Target, the ribosome assembly RNA-binding protein YhbY from Bacillota: MTTKQRAYLKSLAMTMEPIFQIGKSSMTPGLTEAVSEALEARELIKLSVLQNCGDDPKELAQILAERTHAQVVQVIGKKIVLYKEGKDNKKKIVLP

Starting design, an 88-residue minibinder: SRALLREYLRVMRQIAKLLRRSGRDRIPLPARLRRAARRVGRRVARRLGRGDAAARRVARRVRRNSRAPRVDFAEILQLLVEVSEELQ

The two are predicted to dock like this:
């Protein structure tokens, strides 16, 4: 992902609401499944990490990206932005 | 039991995929899935309702989803996360 592409995705994500929240159990099979479904539907998603989650949002983002074959666009405070390009016939976001 | 929660997660995964394929954020469920979701959801809600405060909050979400005439994509994904946490 180029610097220009990342900046574009950050600008799109700026006004997005988190689709769901990560709680104190942190990484679970259900979380991975939910993130995968969300990425396949939307390509770009925002997640929030609740205060009761003891895990580092940066580490969570990297693990989730690896397990879902996505890229980490941004981690700011308790917010994580992930991107996964759709298949050729299902792409919604055109990167610069 | 853990089997009950796993069955609920299987149904929620089917619904999530249906919503994703529909391209819509909210849809009415096919009758078969709606009946399955309501049947398993009632049992899950009773099970979690006997638990701690966190489990009781999840039970309320399960009950609300079971009664809704249409299902919402973000709500289904949140249920996948929350019920999976109760399975741990």
């Amino acid at each position: 992902m180029t610097t220009k592409q990342r900046a574009y995705l950050k600008s799109l994500a700026m006004t997005m609401e988190p689709i769901f929240q990560i709680g104190k159990s942190s990484m679970t099979p259900g979380l991975t499944e939910a993130v995968s479904e969300a990425l396949e539907a939307r390509e770009l998603i925002k997640l929030s990490v609740l205060q009761n989650c003891g895990d580092d949002p940066k580490e969570l983002a990297q693990i989730l990206a690896e397990r879902t074959h996505a890229q980490v666009v941004q981690v700011i405070g308790k917010k994580i932005v992930l991107y996964k390009e759709g298949k050729d016939n299902k792409k919604k976001i055109v990167l610069p | 039991s853990r089997a009950l929660l796993r069955e609920y997660l299987r149904v929620m995964r089917q619904i999530a995929k249906l919503l994703r394929r529909s391209g819509r954020d909210r849809i009415p469920l096919p009758a078969r899935l709606r009946r399955a979701a309501r049947r398993v959801g009632r049992r899950v809600a009773r099970r979690l309702g006997r638990g701690d405060a966190a489990a009781r909050r999840v039970a309320r979400r399960v009950r609300r989803n079971s009664r809704a005439p249409r299902v919402d994509f973000a709500e289904i994904l949140q249920l996948l996360v929350e019920v999976s946490e109760e399975l741990q």

The target site combines a loop region, from Ile19 to Thr28, with a helical stretch, from Pro29 to Arg42. Its Ile19, Phe20, Leu31, Ala34, Ala38 and Ala41 offer nonpolar surface, while Glu33, Glu37, Glu40 and Arg42 supply charge. The binder starts with helix 4 against the nonpolar residues and helix 1 facing the glutamates. All structures and effects on binding described here are computed predictions, not measurements.

## Variant 1: Q78N

With Q78N, predicted binding drops sharply. Gln78, on binder helix 4, rests against target Phe20 and hydrogen-bonds to the backbone of target Gln21. Asparagine keeps the amide but is one methylene shorter, so it may fall short of that backbone. No reliable complex emerges, and the starting sequence remains the working design.

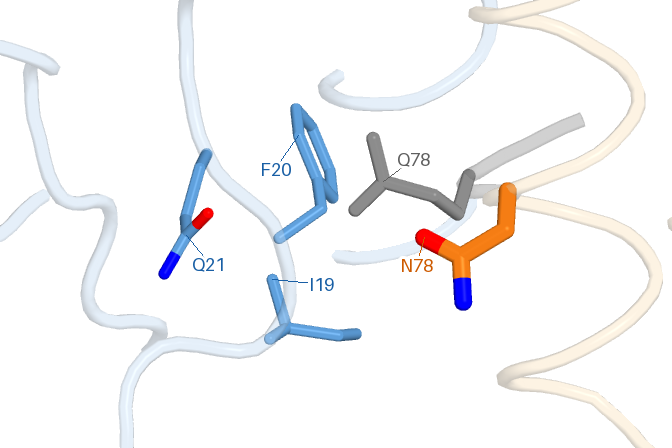
Q78N near target Ile19, Phe20 and Gln21, with the old side chain gray, the new one orange and target residues blue. These views use one predicted model apiece and draw its polar contacts as dashes; the text counts only contacts that most of the models share.

## Variant 2: R13K

Modeling suggests that the binder gains affinity upon R13K. On helix 1, Arg13 lies against target Glu33 and forms a salt bridge with it. Lysine keeps the charge and the packing, though this model lacks the bridge. Elsewhere, binder Ser84 gains a hydrogen bond to target Thr28, so the benefit may be indirect. R13K joins the working design.

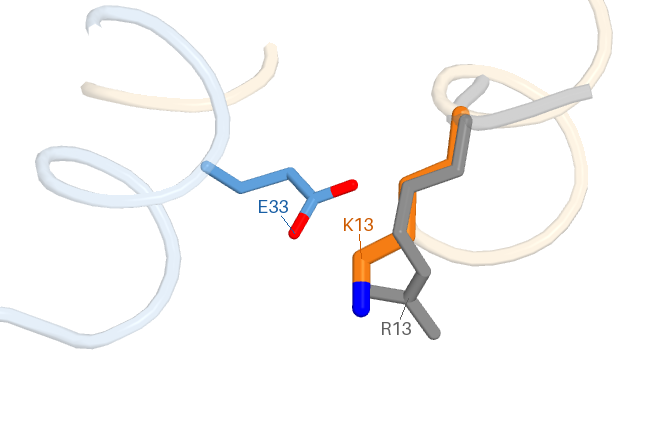
R13K beside target Glu33.

## Variant 3: D25Q+F73S

D25Q+F73S is likely a major setback, and the binder can no longer be placed with confidence. Its loop residue Asp25 normally pairs with target Arg42, while Phe73 on helix 4 covers target Ile19, Glu37, Ala38 and Ala41. Losing the charge, the aromatic ring or both could be responsible. Neither edit is kept.

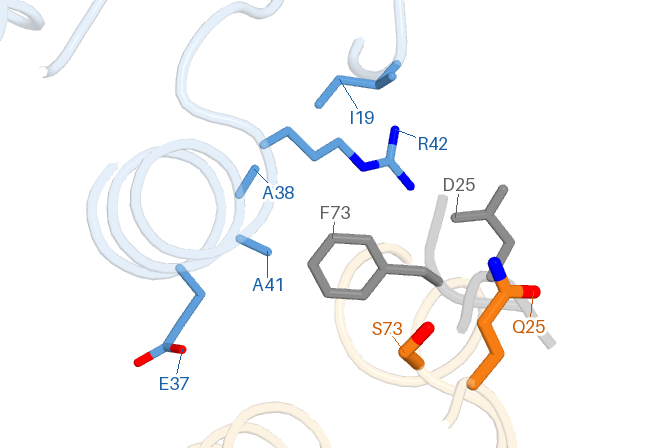
D25Q+F73S with target Ile19, Glu37, Ala38, Ala41 and Arg42.

## Variant 4: L80M

Relative to the working design, L80M is predicted to favor complex formation. Leu80 on helix 4 contacts target Ala34, whereas methionine reaches both Ala34 and Glu33. Its longer, unbranched side chain probably lies more easily along the target helix while staying nonpolar. The working design now carries R13K+L80M.

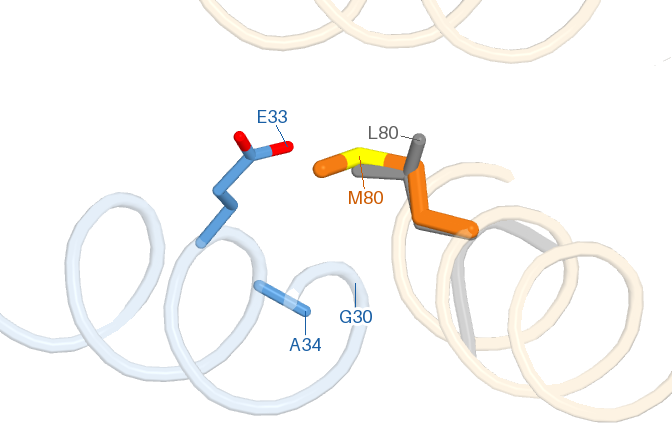
L80M with target Gly30, Glu33 and Ala34.

## Variant 5: L87M

Computed binding goes down with L87M. At this position near the end of binder helix 4, neither leucine nor methionine touches the target consistently, so the contacts do not explain the loss. Leu87 stays.

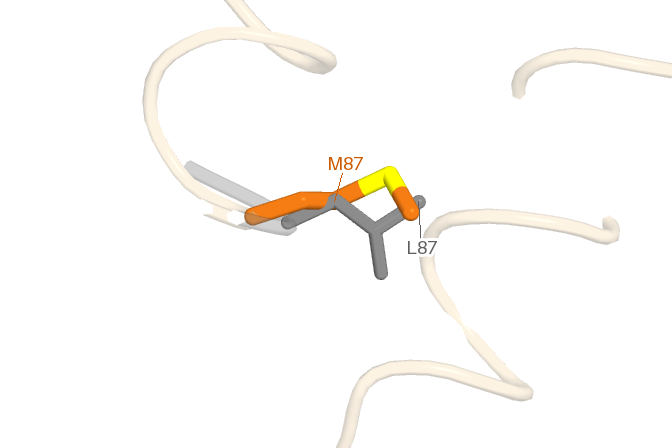
L87M, with no target residue near enough to draw.

## Variant 6: F73Q+L77H

Modeling points to a large loss of affinity upon F73Q+L77H. Binder Leu77 sits one turn from Phe73 and nestles among target Ile19, Phe20, Ala34 and Ala38. Both edits offer polar groups to a largely nonpolar surface, which may be why no dependable binding mode appears. Their effects cannot be separated, and both are dropped.

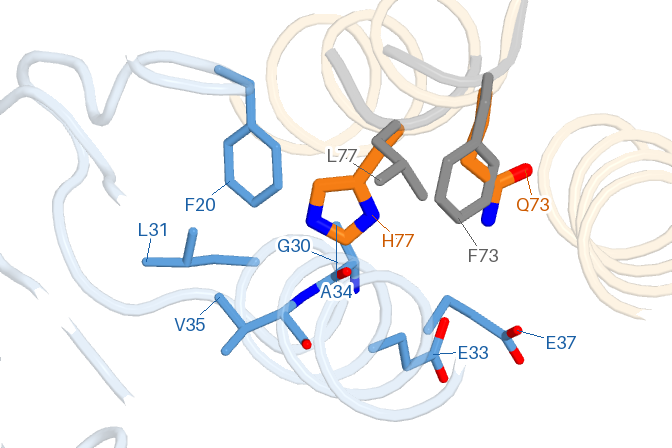
F73Q+L77H laid onto the earlier design's pose, with target residues including Phe20, Leu31, Ala34 and Glu37.

## Variant 7: V81I

V81I is likely a large step backward. Val81 on helix 4 contacts target Phe20 and Leu31, and isoleucine adds Ala34. However, packing is lost between binder Gln78, Met80 and Glu85 and target Phe20, Ala34 and Gly23, respectively. The extra carbon appears to gain a local contact at the cost of seating the rest of the helix. Val81 is retained.

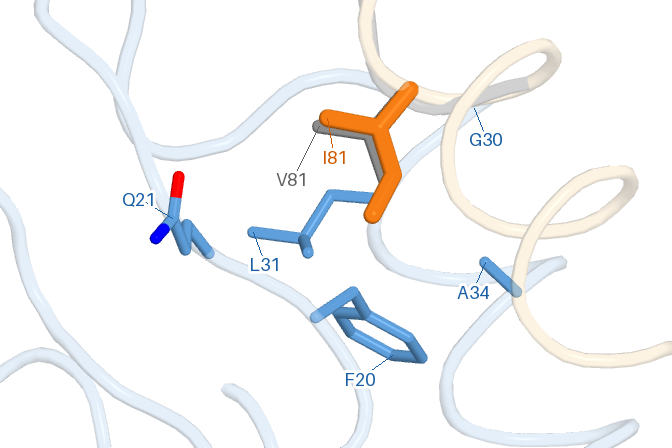
V81I with target Phe20, Gln21, Gly30, Leu31 and Ala34.

## Variant 8: K17T+E85R

Compared with the working design, K17T+E85R is predicted to strongly disfavor complex formation. Glu85 on helix 4 lies against target Gly23 and Ser25 and hydrogen-bonds to the Gly23 backbone. Arginine loses that bond and rests on target Lys24 and Ser25, possibly bringing like charges too close.

On helix 1, Thr17 hydrogen-bonds to target Glu37, which Lys17 only grazes. Binder Ala16 also meets Glu37, and binder Lys13 moves its packing and salt bridge there from target Glu33, which it does bridge in this comparison's model of the working design. Neither edit can be blamed alone, and neither is kept.

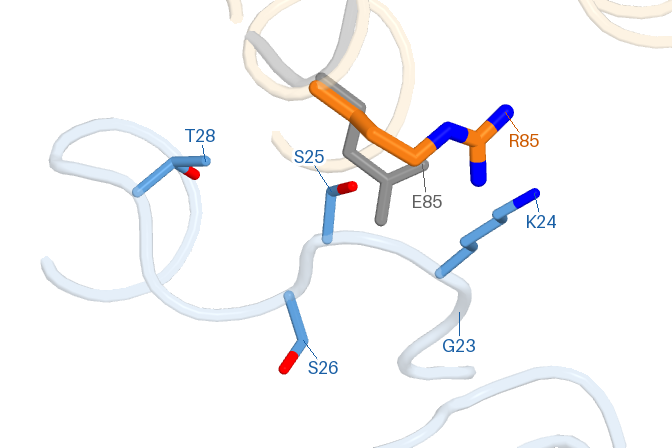
E85R with target Gly23, Lys24, Ser25, Ser26 and Thr28.

## Variant 9: L77I

For L77I, predicted binding falls steeply, leaving no trustworthy model of the complex. Isoleucine matches leucine in size and nonpolar character but branches closer to the backbone. The fit of binder Leu77 among target Ile19, Phe20, Ala34 and Ala38 therefore seems to depend on shape. Leucine stays.

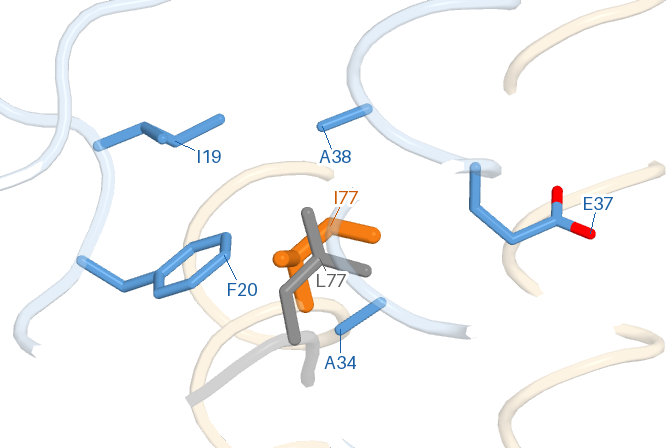
L77I with target Ile19, Phe20, Ala34, Glu37 and Ala38.

## Variant 10: M80R

Modeling suggests that the binder loses affinity upon M80R. Arginine trades methionine's packing against target Glu33 and Ala34 for salt bridges to Glu33 and Glu37. Meanwhile, binder Lys13, Arg20 and Phe73 lose packing against target Glu33, Glu40 and Glu37, respectively. The new bridges may add little because helix 1 already serves these glutamates. Met80 is retained.

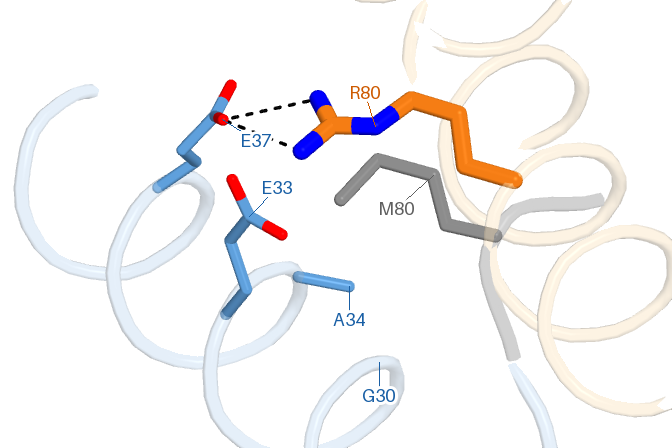
M80R with target Gly30, Glu33, Ala34 and Glu37.

## Variant 11: F73Y

F73Y is likely a severe setback. Tyrosine adds only a hydroxyl to the binder ring that covers target Ile19, Glu37, Ala38 and Ala41, yet the binder's placement becomes uncertain. The hydroxyl may find neither room nor a hydrogen-bond partner. The edit is discarded.

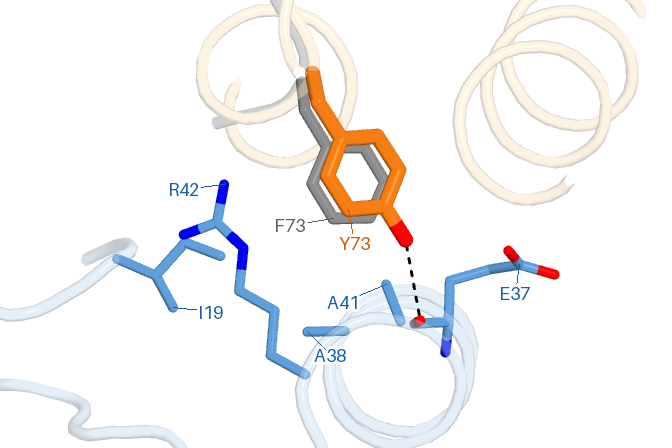
F73Y with target Ile19, Glu37, Ala38, Ala41 and Arg42.

## Variant 12: L77W+E85L

Against the working design, L77W+E85L is expected to make complex formation much less favorable. Tryptophan may be too bulky for the space beside target Phe20 and Ala34, and a leucine side chain cannot reproduce the hydrogen bond from binder Glu85 to target Gly23. With two edits and no credible bound structure, the cause stays open. Both are dropped.

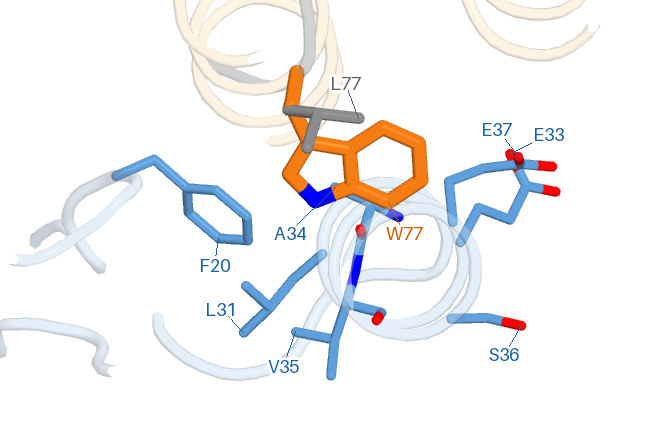
L77W laid onto the earlier design's pose, with target residues including Phe20, Leu31, Ala34 and Val35.

## Variant 13: Q78W

Predicted binding declines with Q78W. Despite its size, tryptophan only brushes target Phe20, and the hydrogen bond to target Gln21 disappears. Binder Leu9 gains contact with target Pro29 and Gly30, and binder Ala16 with target Glu37. In exchange, binder Lys13 leaves target Glu33, and binder Asp25 loses its bridge to target Arg42. The new packing apparently fails to repay these losses, and Gln78 stays.

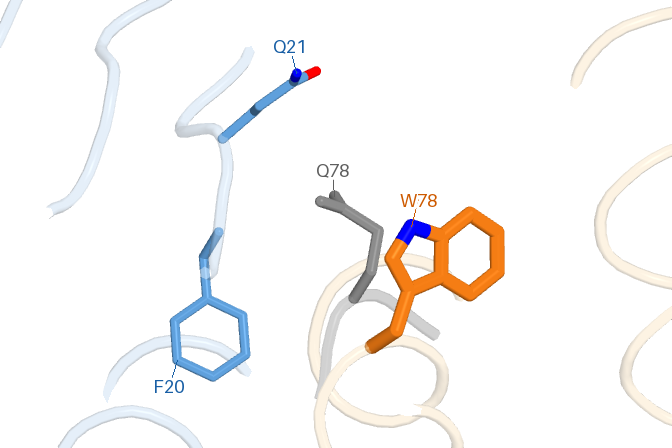
Q78W with target Phe20 and Gln21.

## Variant 14: L77P

Modeling indicates much weaker affinity upon L77P, with no well-defined complex. Proline lacks the reach of binder Leu77 toward target Ile19, Phe20, Ala34 and Ala38. It also cannot donate a backbone hydrogen bond and may distort helix 4. The working design is unchanged.

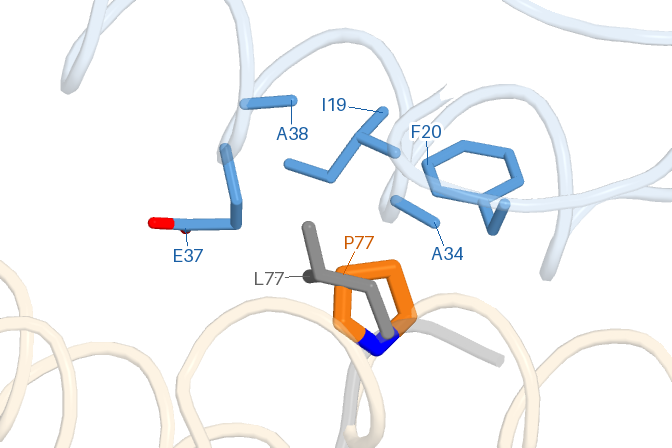
L77P laid onto the earlier design's pose, with target Ile19, Phe20, Ala34, Glu37 and Ala38.

## Variant 15: D25Y+M80K

D25Y+M80K is likely a substantial setback. Tyrosine removes the charge that pairs the binder loop with target Arg42, while lysine puts a charge where methionine lies against target Glu33 and Ala34. Either could contribute, and the bound arrangement is too uncertain to interpret. Neither edit is carried forward.

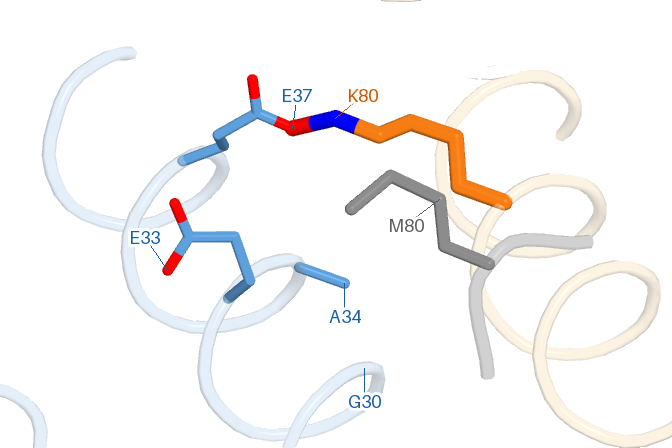
M80K with target Gly30, Glu33, Ala34 and Glu37.

## Variant 16: F73R

Relative to the working design, F73R is computed to heavily disfavor the complex. Arginine could in principle pair with target Glu37, but no convincing binding mode results. Target Ile19, Ala38 and Ala41 probably need the nonpolar ring, and nearby target Arg42 may repel the new charge. Phe73 remains.

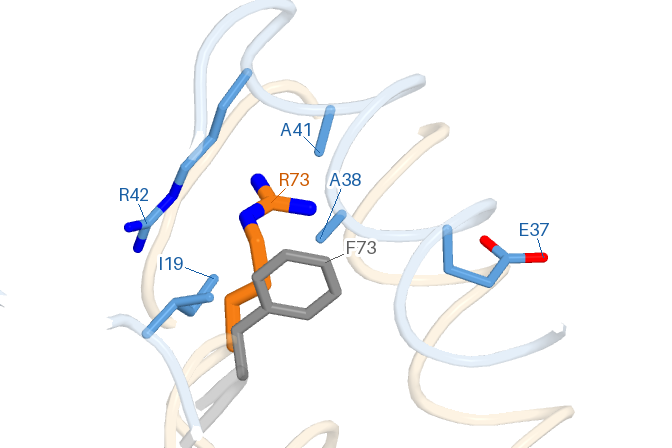
F73R with target Ile19, Glu37, Ala38, Ala41 and Arg42.

## Variant 17: Q78M

With Q78M, computed binding goes far down, and the binder has no reliable placement. Methionine has roughly glutamine's reach but lacks the amide that bonds to the target Gln21 backbone. Together with Q78N and Q78W, this suggests that the position needs both the length and the polar tip. Gln78 is kept.

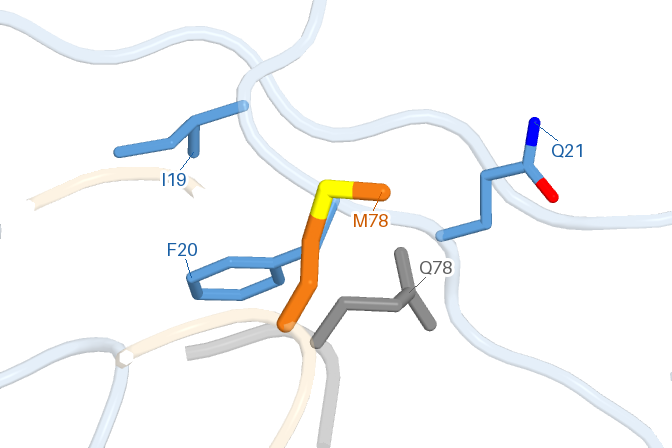
Q78M with target Ile19, Phe20 and Gln21.

## Variant 18: R21E+A54D

Modeling suggests a large gain in affinity upon R21E+A54D. On binder helix 3, Ala54 scarcely reaches target Lys24, whereas aspartate forms a salt bridge with it. Binder position 21, on helix 1, has no consistent target contact before or after. Binder Leu9 now meets target Pro29 and Gly30, and target Glu37 gains binder Ala16 as a neighbor while losing Phe73.

The new bridge is a plausible source of the gain, since it adds an attachment outside helices 1 and 4. No variant isolates it, however, and R21E could act through overall charge or helix positioning. Both edits join the working design.

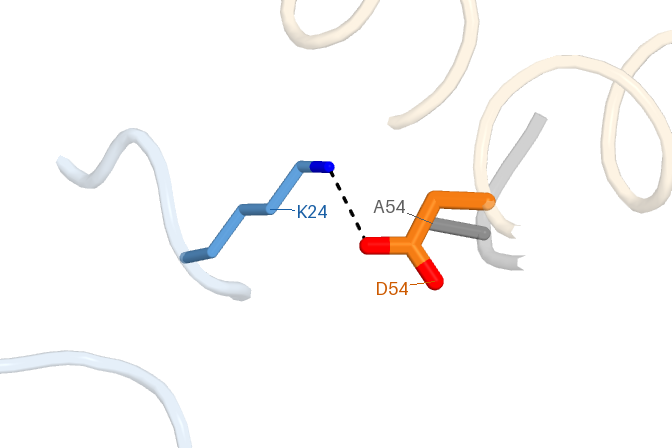
A54D beside target Lys24.

## Variant 19: M80N

M80N is likely a major loss. The short, polar asparagine gives up methionine's packing against target Glu33 and Ala34 and only skims Gly30. Binder Leu77 also loses target Ile19, and binder Ser84 its hydrogen bond to target Thr28, suggesting that methionine helps seat helix 4. Met80 stays.

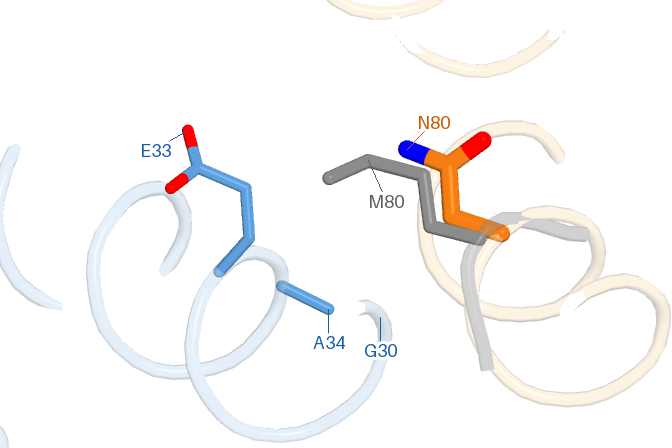
M80N with target Gly30, Glu33 and Ala34.

## Final design and target preferences

The best design overall carries R13K+R21E+A54D+L80M, has a confidently modeled interface and is predicted to bind far better than the start.

Final sequence: SRALLREYLRVMKQIAKLLRESGRDRIPLPARLRRAARRVGRRVARRLGRGDADARRVARRVRRNSRAPRVDFAEILQLMVEVSEELQ

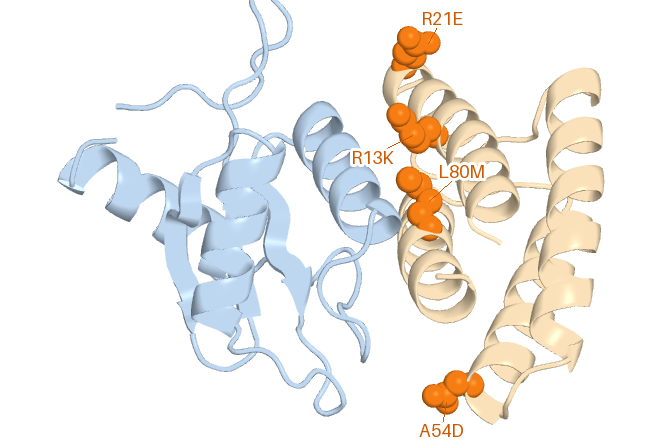
The final complex, with the target pale blue, the binder pale orange and side chains that differ from the start as orange spheres.

The predictions favor a closely fitted nonpolar face on binder helix 4: Phe73 over target Ile19, Ala38 and Ala41, Leu77 among target Ile19, Phe20, Ala34 and Ala38, and compact Val81 against target Phe20 and Leu31. Even the conservative edits F73Y, L77I and V81I fare very poorly. At binder position 80, flexible, nonpolar methionine is preferred to leucine, arginine or asparagine.

Along the target loop, the models favor binder Gln78, whose amide reaches the target Gln21 backbone. Binder Ser84 and Glu85 add hydrogen bonds, though neither is tested alone. Around this core, the favored design matches charges: binder Lys13 and Arg20 pair with target Glu33 and Glu37, binder Asp25 with target Arg42, and binder Asp54 and Glu86 with target Lys24. The worth of each individual bridge is less certain.

The predictions argue against changing the shape or polarity of the core, putting proline into helix 4, or shortening or replacing the amide side chain at binder position 78. New contacts appear most useful when they leave the packing of helix 4 largely intact.